Designing a minibinder against a fungal HSP20-like chaperone

The target, an HSP20-like chaperone from leotiomyceta or possibly one domain of it: MNQFWNQFNESQDTTKAAETEDHNPDADIFDTENAFVVHVSLPGAKKEDVGVNWDAEKSELSIAGVIYRPGEEEFLKTLAMNERKVGPFERKIRLGTRATPAHIDADSITAKLEDGILRVEVPKLDTGYVEIRKVDIE

The starting binder, a helical protein of 94 residues: SLSIVEQIMRELEQIRTNPERREEHLKRLARLIVANSPFLSLEDVDLDEAARKVLRIYKELKASGEVDEDVLMVVGWLYRKLKKAAEKKRRREQ

Predicted starting complex, target first:
Amino acid sequence: MNQFWNQFNESQDTTKAAETEDHNPDADIFDTENAFVVHVSLPGAKKEDVGVNWDAEKSELSIAGVIYRPGEEEFLKTLAMNERKVGPFERKIRLGTRATPAHIDADSITAKLEDGILRVEVPKLDTGYVEIRKVDIE
Amino acid sequence: SLSIVEQIMRELEQIRTNPERREEHLKRLARLIVANSPFLSLEDVDLDEAARKVLRIYKELKASGEVDEDVLMVVGWLYRKLKKAAEKKRRREQ
């Protein structure tokens, strides 16, 4: 009886460790005339370890990836304080509102990682440029 | 041509069984997750079974005490992504 309960409890504790949530990096959003510009704080990230995706159904920009501590195993064993956010991360950012979803050119989204900041430029569609036509009533 | 989930599981098996190249396969695994995570719920595979297998491997690796924290973080991340994809797939099919 106790052996089975101990085994079950240990399994649940390990499962909870596997379910530790990812960190959610801070971000700024700039709503400019021609684009949304998003800055995401990703200190220590490498561009090959970061992904950027657009979900048109949700009008959501998704930034995900992994940050690794630099160093070889022997150096990393000397870690005495671990305040830096490392490991898997995910940030989802809605552009627009539920009432007024963003109208963007998904094929033209660009991203650049520099100085620990990921800059994502999300161009707005040029649908605001309208040639006004007068409609005659017949 | 392997499914995305099969490719992921192959990298995980290398992480489990090949300590000499574990870091290489860990980076490949993480990049596969990054590239494919939004599409996992569309896979024609049993995502719950995949998640359970990943959890078993996570527990094995953790109990061994022989893997770096990075390994546990990325493998745990894979587990969470598969769980979430399975839940999303079930909601879509209701």
């Amino acid at each position: 009886m106790n052996q089975f309960w101990n085994q079950f409890n240990e399994s649940q504790d390990t499962t909870k460790a596997a379910e530790t949530e990812d960190h959610n990096p801070d971000a700024d959003i700039f709503d400019t005339e021609n684009a949304f510009v998003v800055h995401v704080s990703l200190p220590g990230a490498k561009k090959e370890d970061v992904g950027v995706n657009w979900d048109a159904e949700k009008s959501e920009l998704s930034i995900a990836g992994v940050i690794y501590r630099p160093g070889e195993e022997e150096f990393l064993k000397t870690l005495a304080m671990n305040e830096r956010k490392v490991g898997p991360f995910e940030r989802k950012i809605r552009l627009g509102t539920r009432a007024t979803p963003a109208h963007i050119d998904a094929d033209s989204i660009t991203a650049k990682l520099e100085d620990g900041i990921l800059r994502v430029e999300v161009p707005k569609l040029d649908t605001g440029y309208v040639e006004i036509r007068k409609v005659d009533i017949e | 041509s392997l499914s995305i989930v099969e490719q992921i599981m192959r990298e995980l098996e290398q992480i489990r069984t090949n300590p000499e190249r574990r870091e290489e396969h860990l980076k490949r695994l993480a990049r596969l997750i990054v590239a494919n995570s939004p599409f996992l719920s569309l896979e024609d595979v049993d995502l719950d079974e995949a998640a359970r297998k990943v959890l078993r491997i996570y527990k094995e690796l953790k109990a061994s005490g022989e893997v770096d924290e990075d390994v546990l973080m990325v493998v745990g991340w894979l587990y969470r992504k598969l769980k979430k994809a399975a839940e999303k797939k079930r909601r879509r099919e209701q």

The site on the target included a helical stretch from Thr14 to Glu19 and the loop after it, strand residues such as Gly65, Val66, Pro88 and Glu90, and a loop bearing Glu48 and Asp49. Tyr68 and Arg69 lay in another loop, followed by a helix with Glu73 and Leu76. The binder met this surface with its second, third and fourth helices.

Nothing here was measured, and every structure and outcome was a computer prediction. Each design was made from, and compared with, the best one so far, called the template. Edits always refer to the binder.

Design 1. K81Y replaced a helix 4 lysine that formed a salt bridge with the target's Glu90. Computed binding went down sharply, and the model could not place the binder with confidence. Tyrosine has no positive charge to offer a carboxylate, so the lost ion pair was a likely cause, though the bulky ring may also have fitted poorly.

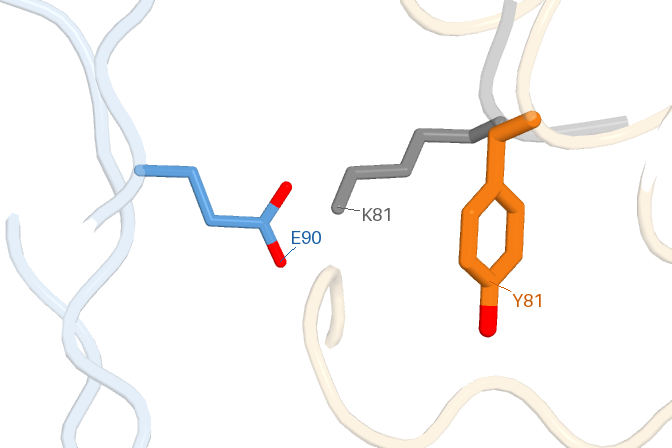
K81Y overlaid on the template's pose near the target's Glu90, with the old side chain gray, the new one orange and target residues blue. These views use one predicted model apiece and draw its polar contacts as dashes; the description keeps to bonds found in a majority of the models.

Design 2. K62P changed a helix 3 residue that only grazed the target's Thr14 and Ala17. By the model, this binder was less likely to bind. The proline still brushed Thr14, so little direct contact was lost. Proline lacks the backbone NH that a helix uses for hydrogen bonding, and it may have disturbed this one.

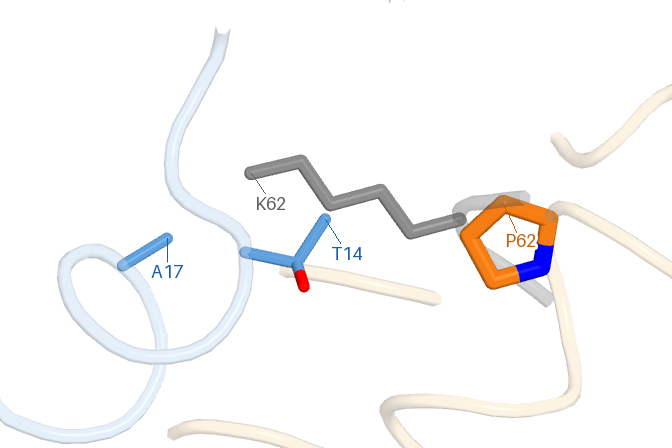
K62P with the target's Thr14 and Ala17.

Design 3. K27A shortened a helix 2 lysine that rested against the target's Tyr68. Predicted binding fell. Alanine made no lasting contact, and the binder's Arg31 also lost its salt bridge to the target's Asp49. The lysine's long hydrocarbon stem, well suited to lying on an aromatic ring, probably helped hold helix 2 in place.

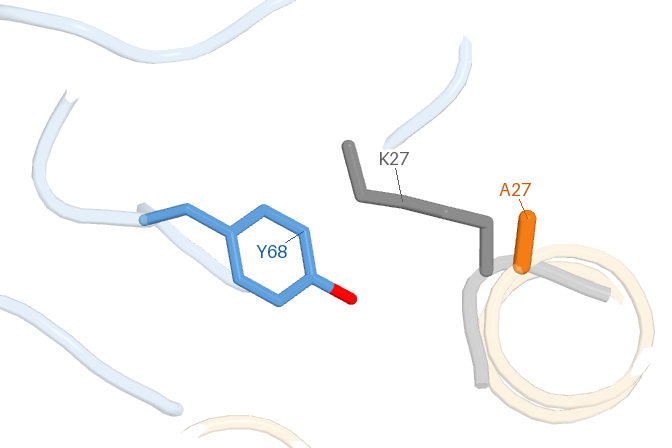
K27A with the target's Tyr68.

Design 4. M73W + V74Y altered two neighbors in helix 4, where Met73 lay on the target's Gly87 and Pro88, and Val74 on its Val66. The model rated this design far less likely to bind and found no reliable pose. Two large rings may have overfilled a close-fitting patch, but neither edit could be blamed individually.

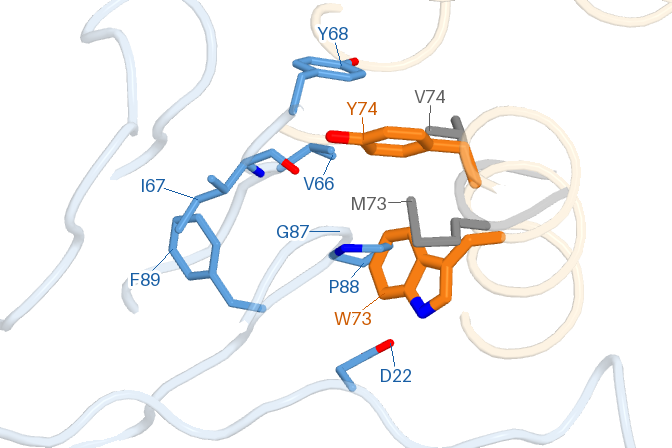
M73W + V74Y overlaid on the template's pose, near the target's Val66, Tyr68, Gly87 and Pro88.

Design 5. M73Q + V74M revisited the same pair, which covered the target's Gly87, Pro88 and Val66. Computed binding stayed about level, and the template was retained. Gln73 made only glancing contact with Gly87 and Pro88, while Met74 still packed against Val66. Taken with design 4, this suggested that the patch accepted flexible side chains more readily than large, rigid ones.

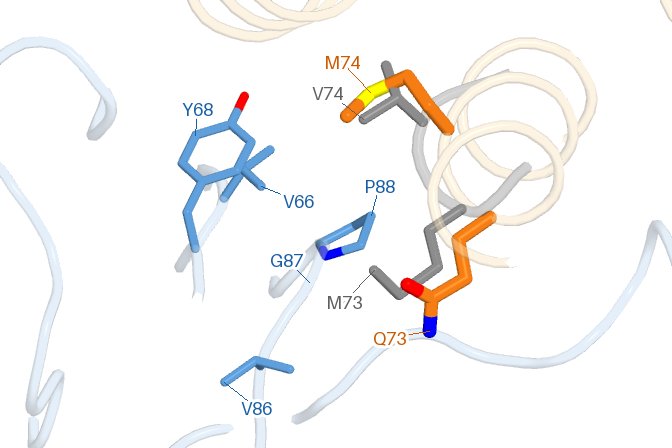
M73Q + V74M with the target's Val66, Gly87 and Pro88.

Design 6. R31L + R80E exchanged two arginines. Arg31, in helix 2, paired with the target's Asp49. Arg80, in helix 4, paired with the target's Asp22, lay along Glu19 and Thr20, and hydrogen-bonded to the backbone of Ala18 and Thr20. Predicted binding dropped steeply, leaving no dependable pose. Both positive partners for acidic residues were gone, and one had become an acid itself. Either change could have been enough.

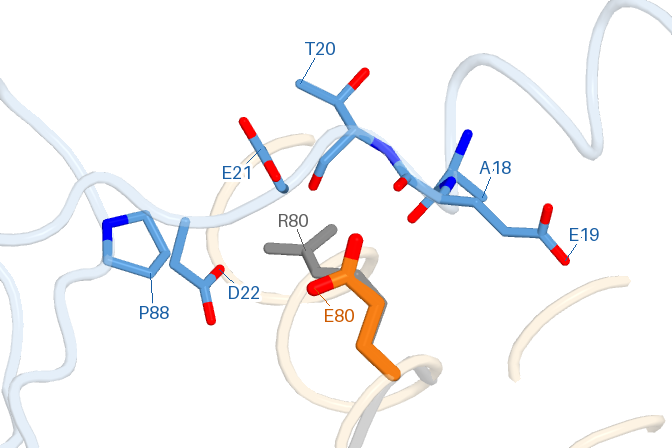
R80E overlaid on the template's pose, beside the target's Ala18 through Asp22.

Design 7. R31E reversed the charge of the residue that paired with the target's Asp49. The binder became much less likely to bind, by the model, which settled on no convincing arrangement. With Glu48 next to Asp49 on the target, the glutamate probably met repulsion where arginine had found attraction.

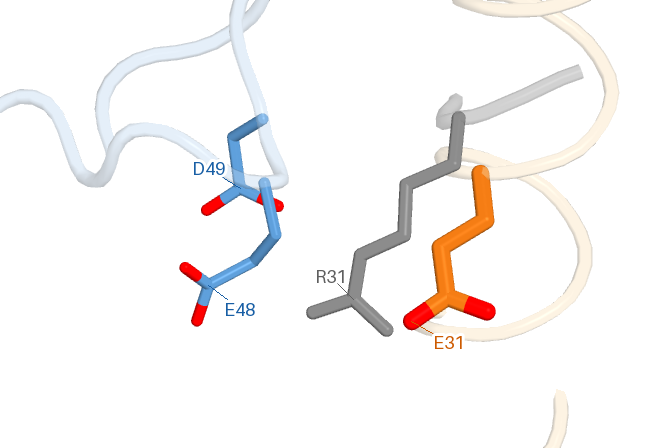
R31E with the target's Glu48 and Asp49.

Design 8. R80F put an aromatic ring in place of the arginine that engaged the target's Ala18, Glu19, Thr20 and Asp22. Computed binding went down. Phe80 only skimmed Ala18, and the binder shifted: its Val34 came to rest on the target's Ala64, while its Tyr58 and Lys59 lost contacts with the target's Thr14, Thr15 and Ala18. Phenylalanine's side chain offers neither charge nor hydrogen bonds, which likely made it a poor partner for this polar loop.

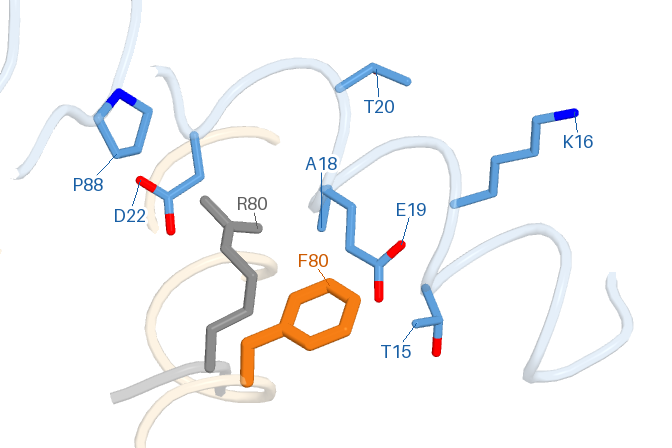
R80F with the target's Ala18, Glu19, Thr20 and Asp22.

Design 9. W77R replaced the helix 4 tryptophan that spanned the target's Gly65, Val66 and Pro88. The predicted chance of binding fell heavily, and the binder's position became uncertain. Glycine leaves a strand's backbone exposed, and with valine and proline nearby it makes a good bed for a broad, flat ring. A charged arginine presumably could not cover that surface as well.

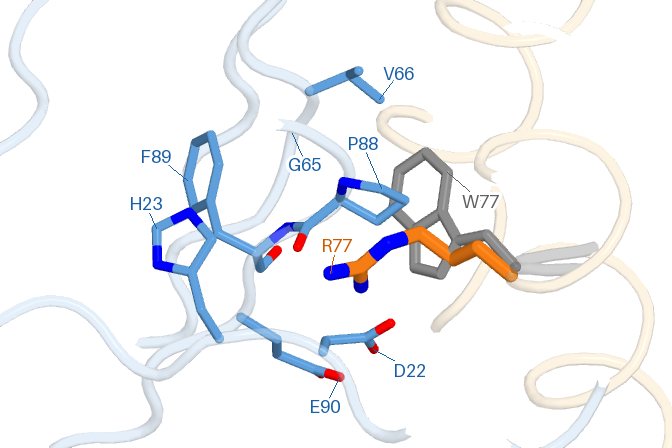
W77R overlaid on the template's pose, near the target's Gly65, Val66 and Pro88.

Design 10. V34I + R80K combined two conservative edits. Val34, in helix 2, lightly touched the target's Asp49, Gly65 and several residues around them, while Arg80 held the target's Ala18 to Asp22 segment. Computed binding went up, and this became the template. Ile34 packed against Asp49 and Gly65. Lys80 kept the Asp22 salt bridge and the Thr20 backbone bond, but not the bond to Ala18, and the binder's Pro38 left the target's Asn53. Isoleucine's extra carbon may have filled a small gap, although this design could not separate the two edits.

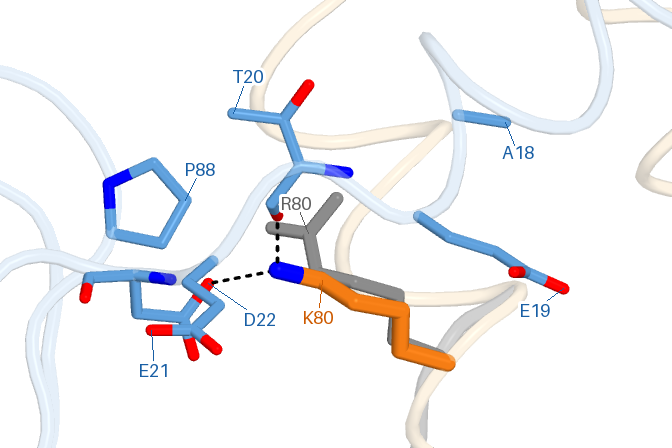
R80K with the target's Ala18, Glu19, Thr20 and Asp22.

Design 11. I34Y enlarged the residue now seated on the target's Asp49 and Gly65. Modelled binding went down by a wide margin, and no trustworthy pose emerged. A space that accommodated valine or isoleucine was probably too shallow for a tyrosine ring.

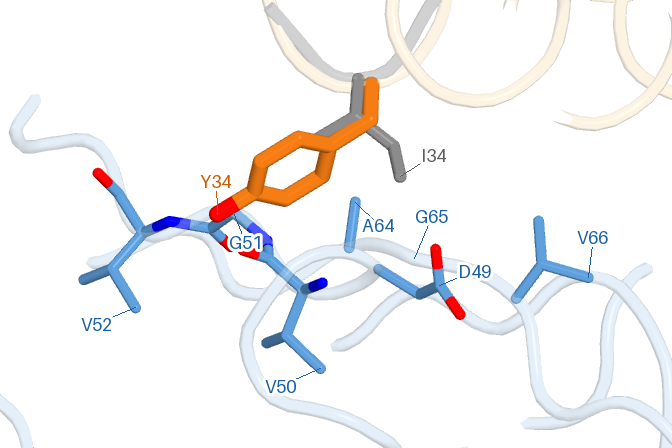
I34Y overlaid on the template's pose, near the target's Asp49, Gly51 and Gly65.

Design 12. G76M + Y79N changed two helix 4 residues, a glycine that just reached the target's Ala18 and a tyrosine that lay on its Glu19. The model judged binding less likely. Neither new residue kept a stable contact, and the pose moved. The binder's Tyr58, Lys59 and Lys80 lost packing on the target's Ala18, Thr14 and Glu19, respectively, and its Lys88 approached the like-charged target Lys58. Added bulk at 76, the missing ring at 79, or both may have dislodged the target's helix.

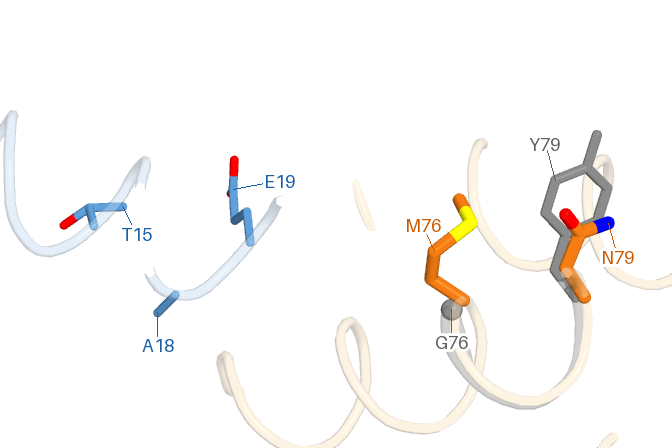
G76M + Y79N with the target's Thr15, Ala18 and Glu19.

Design 13. D70Q replaced a helix 4 aspartate that leaned on the target's Tyr68. By the model, the binder was more likely to bind, and the edit was carried forward. Gln70 kept that contact and added a hydrogen bond to the backbone of the target's Arg69. The binder's Asp68 also no longer sat close to the target's Glu73. Glutamine is longer and can donate a hydrogen bond, and shedding a negative charge near an acidic surface may have helped too.

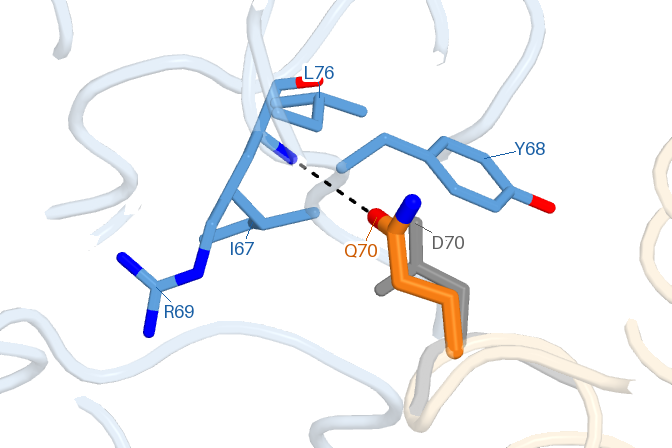
D70Q with the target's Tyr68 and Arg69.

Design 14. K80R restored arginine where lysine touched the target's Glu19, bonded to the Thr20 backbone and paired with Asp22. Computed binding hardly moved, so lysine stayed. Arginine regained the backbone bond to Ala18, and the binder's Tyr58 and Lys59 added contacts with the target's Thr14 and Thr15, without clear benefit. Either positive residue seemed to serve, which pointed to V34I as the likelier source of the gain in design 10.

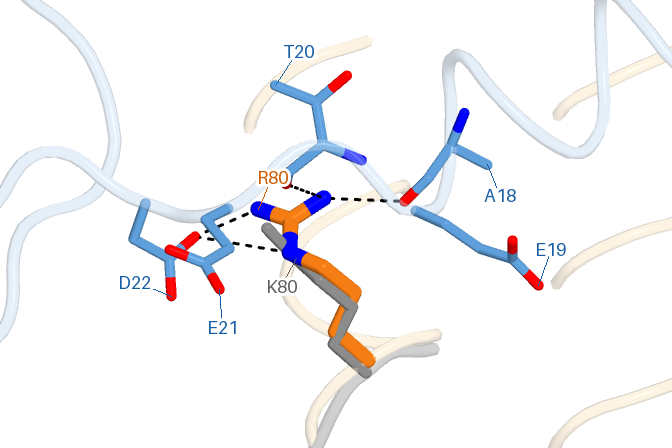
K80R with the target's Ala18, Glu19, Thr20 and Asp22.

Design 15. E69D shortened a helix 4 glutamate that had only a faint contact with the target's Asn82. The predicted likelihood of binding was essentially unchanged, and the edit was not kept. Asp69 formed a salt bridge with the target's Arg69, which the binder's Gln70 now packed against as well. Exposed ion pairs compete with water and often yield little, which might explain the flat result.

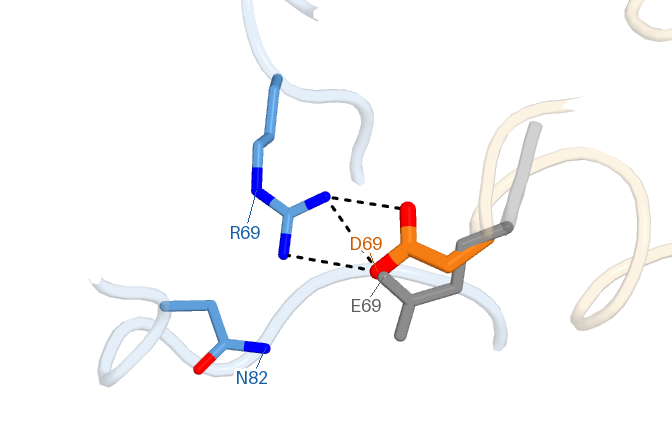
E69D with the target's Arg69 and Asn82.

Design 16. R31E was tried on the current template, where Arg31 lay against the target's Glu48 and paired with Asp49. Computed binding plunged. Glu31 made only marginal contact with Glu48, and the salt bridge was gone. As in design 7, an acid facing two acids was the likely trouble, and the intervening gains did not offset it.

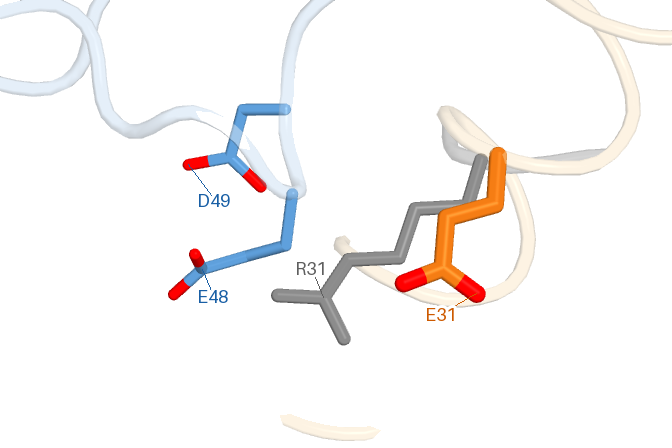
R31E beside the target's Glu48 and Asp49.

Design 17. D68L changed an aspartate in the loop before helix 4 that had no persistent contact with the target. Predicted binding rose, making this the new template. Leu68 packed on the target's Glu73 and Leu76. The binder's Lys59 gained a hydrogen bond to the target's Thr15, while its Gln70 came off the target's Tyr68. Leucine probably added a small nonpolar contact where aspartate had been at odds with the charge of Glu73.

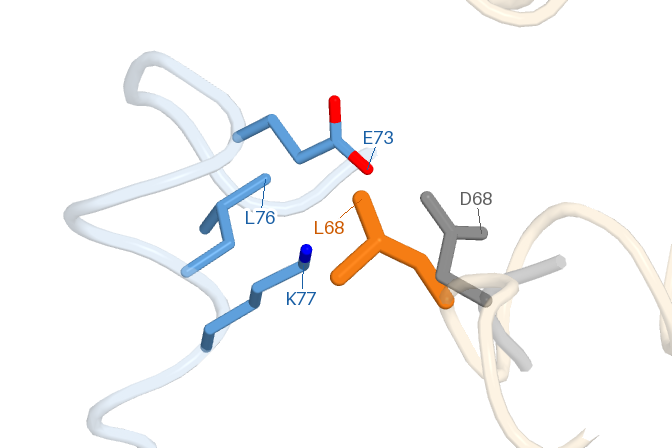
D68L with the target's Glu73, Leu76 and Lys77.

Design 18. E23Q + I34V neutralized a helix 2 glutamate near the target's Glu72 and trimmed the isoleucine on its Asp49 and Gly65. The model found binding about as likely as before, and the template stood. Gln23 made no regular contact, Val34 returned to light touches, and the binder's Ala30 settled on the target's Val66. Relief of repulsion may have balanced looser packing, or both edits may have mattered little, so isoleucine's advantage remained tentative.

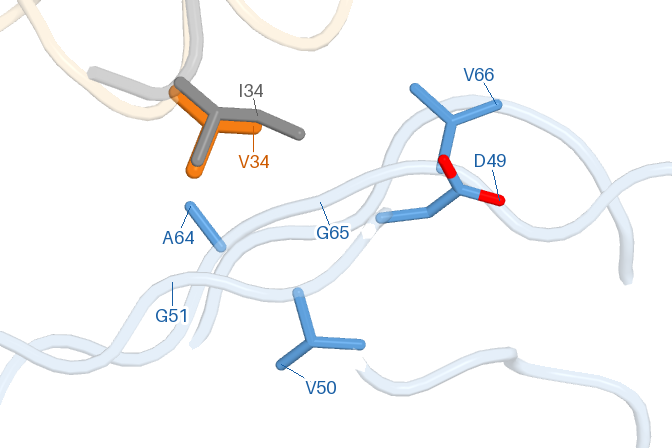
I34V with the target's Asp49, Gly51, Ala64 and Gly65.

The best binder overall was design 17, carrying V34I + D68L + D70Q + R80K: SLSIVEQIMRELEQIRTNPERREEHLKRLARLIIANSPFLSLEDVDLDEAARKVLRIYKELKASGEVLEQVLMVVGWLYKKLKKAAEKKRRREQ

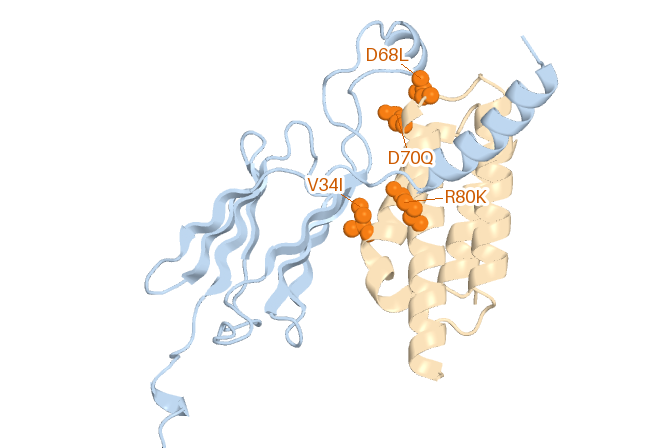
The final complex, with the target pale blue, the binder pale orange and side chains that differ from the start as orange spheres.

By the model, this design was far more likely to bind than the starting one, and its interface was confidently predicted.

The predictions favored a nonpolar center flanked by positive charges. At the center, the binder's Trp77 covered the target's Gly65, Val66 and Pro88, supported by modest or flexible side chains at binder positions 73 and 74 and a small branched one at 34. Around it, binder positions 31, 80 and 81 did best with positive residues facing the target's Asp49, Asp22 and Glu90, and either lysine or arginine served at 80. The binder's Lys27 was worth keeping against the target's Tyr68, while its Tyr58, Lys59 and Tyr79 held the target's Thr14 to Glu19 helix, though these three were never changed singly. At the edge, leucine at binder position 68 and glutamine at 70 were preferred to aspartates.

The predictions argued against an acid at binder position 31, aromatic rings at 34, 80 or 81 or at 73 and 74 together, arginine at 77, and proline at 62 in helix 3.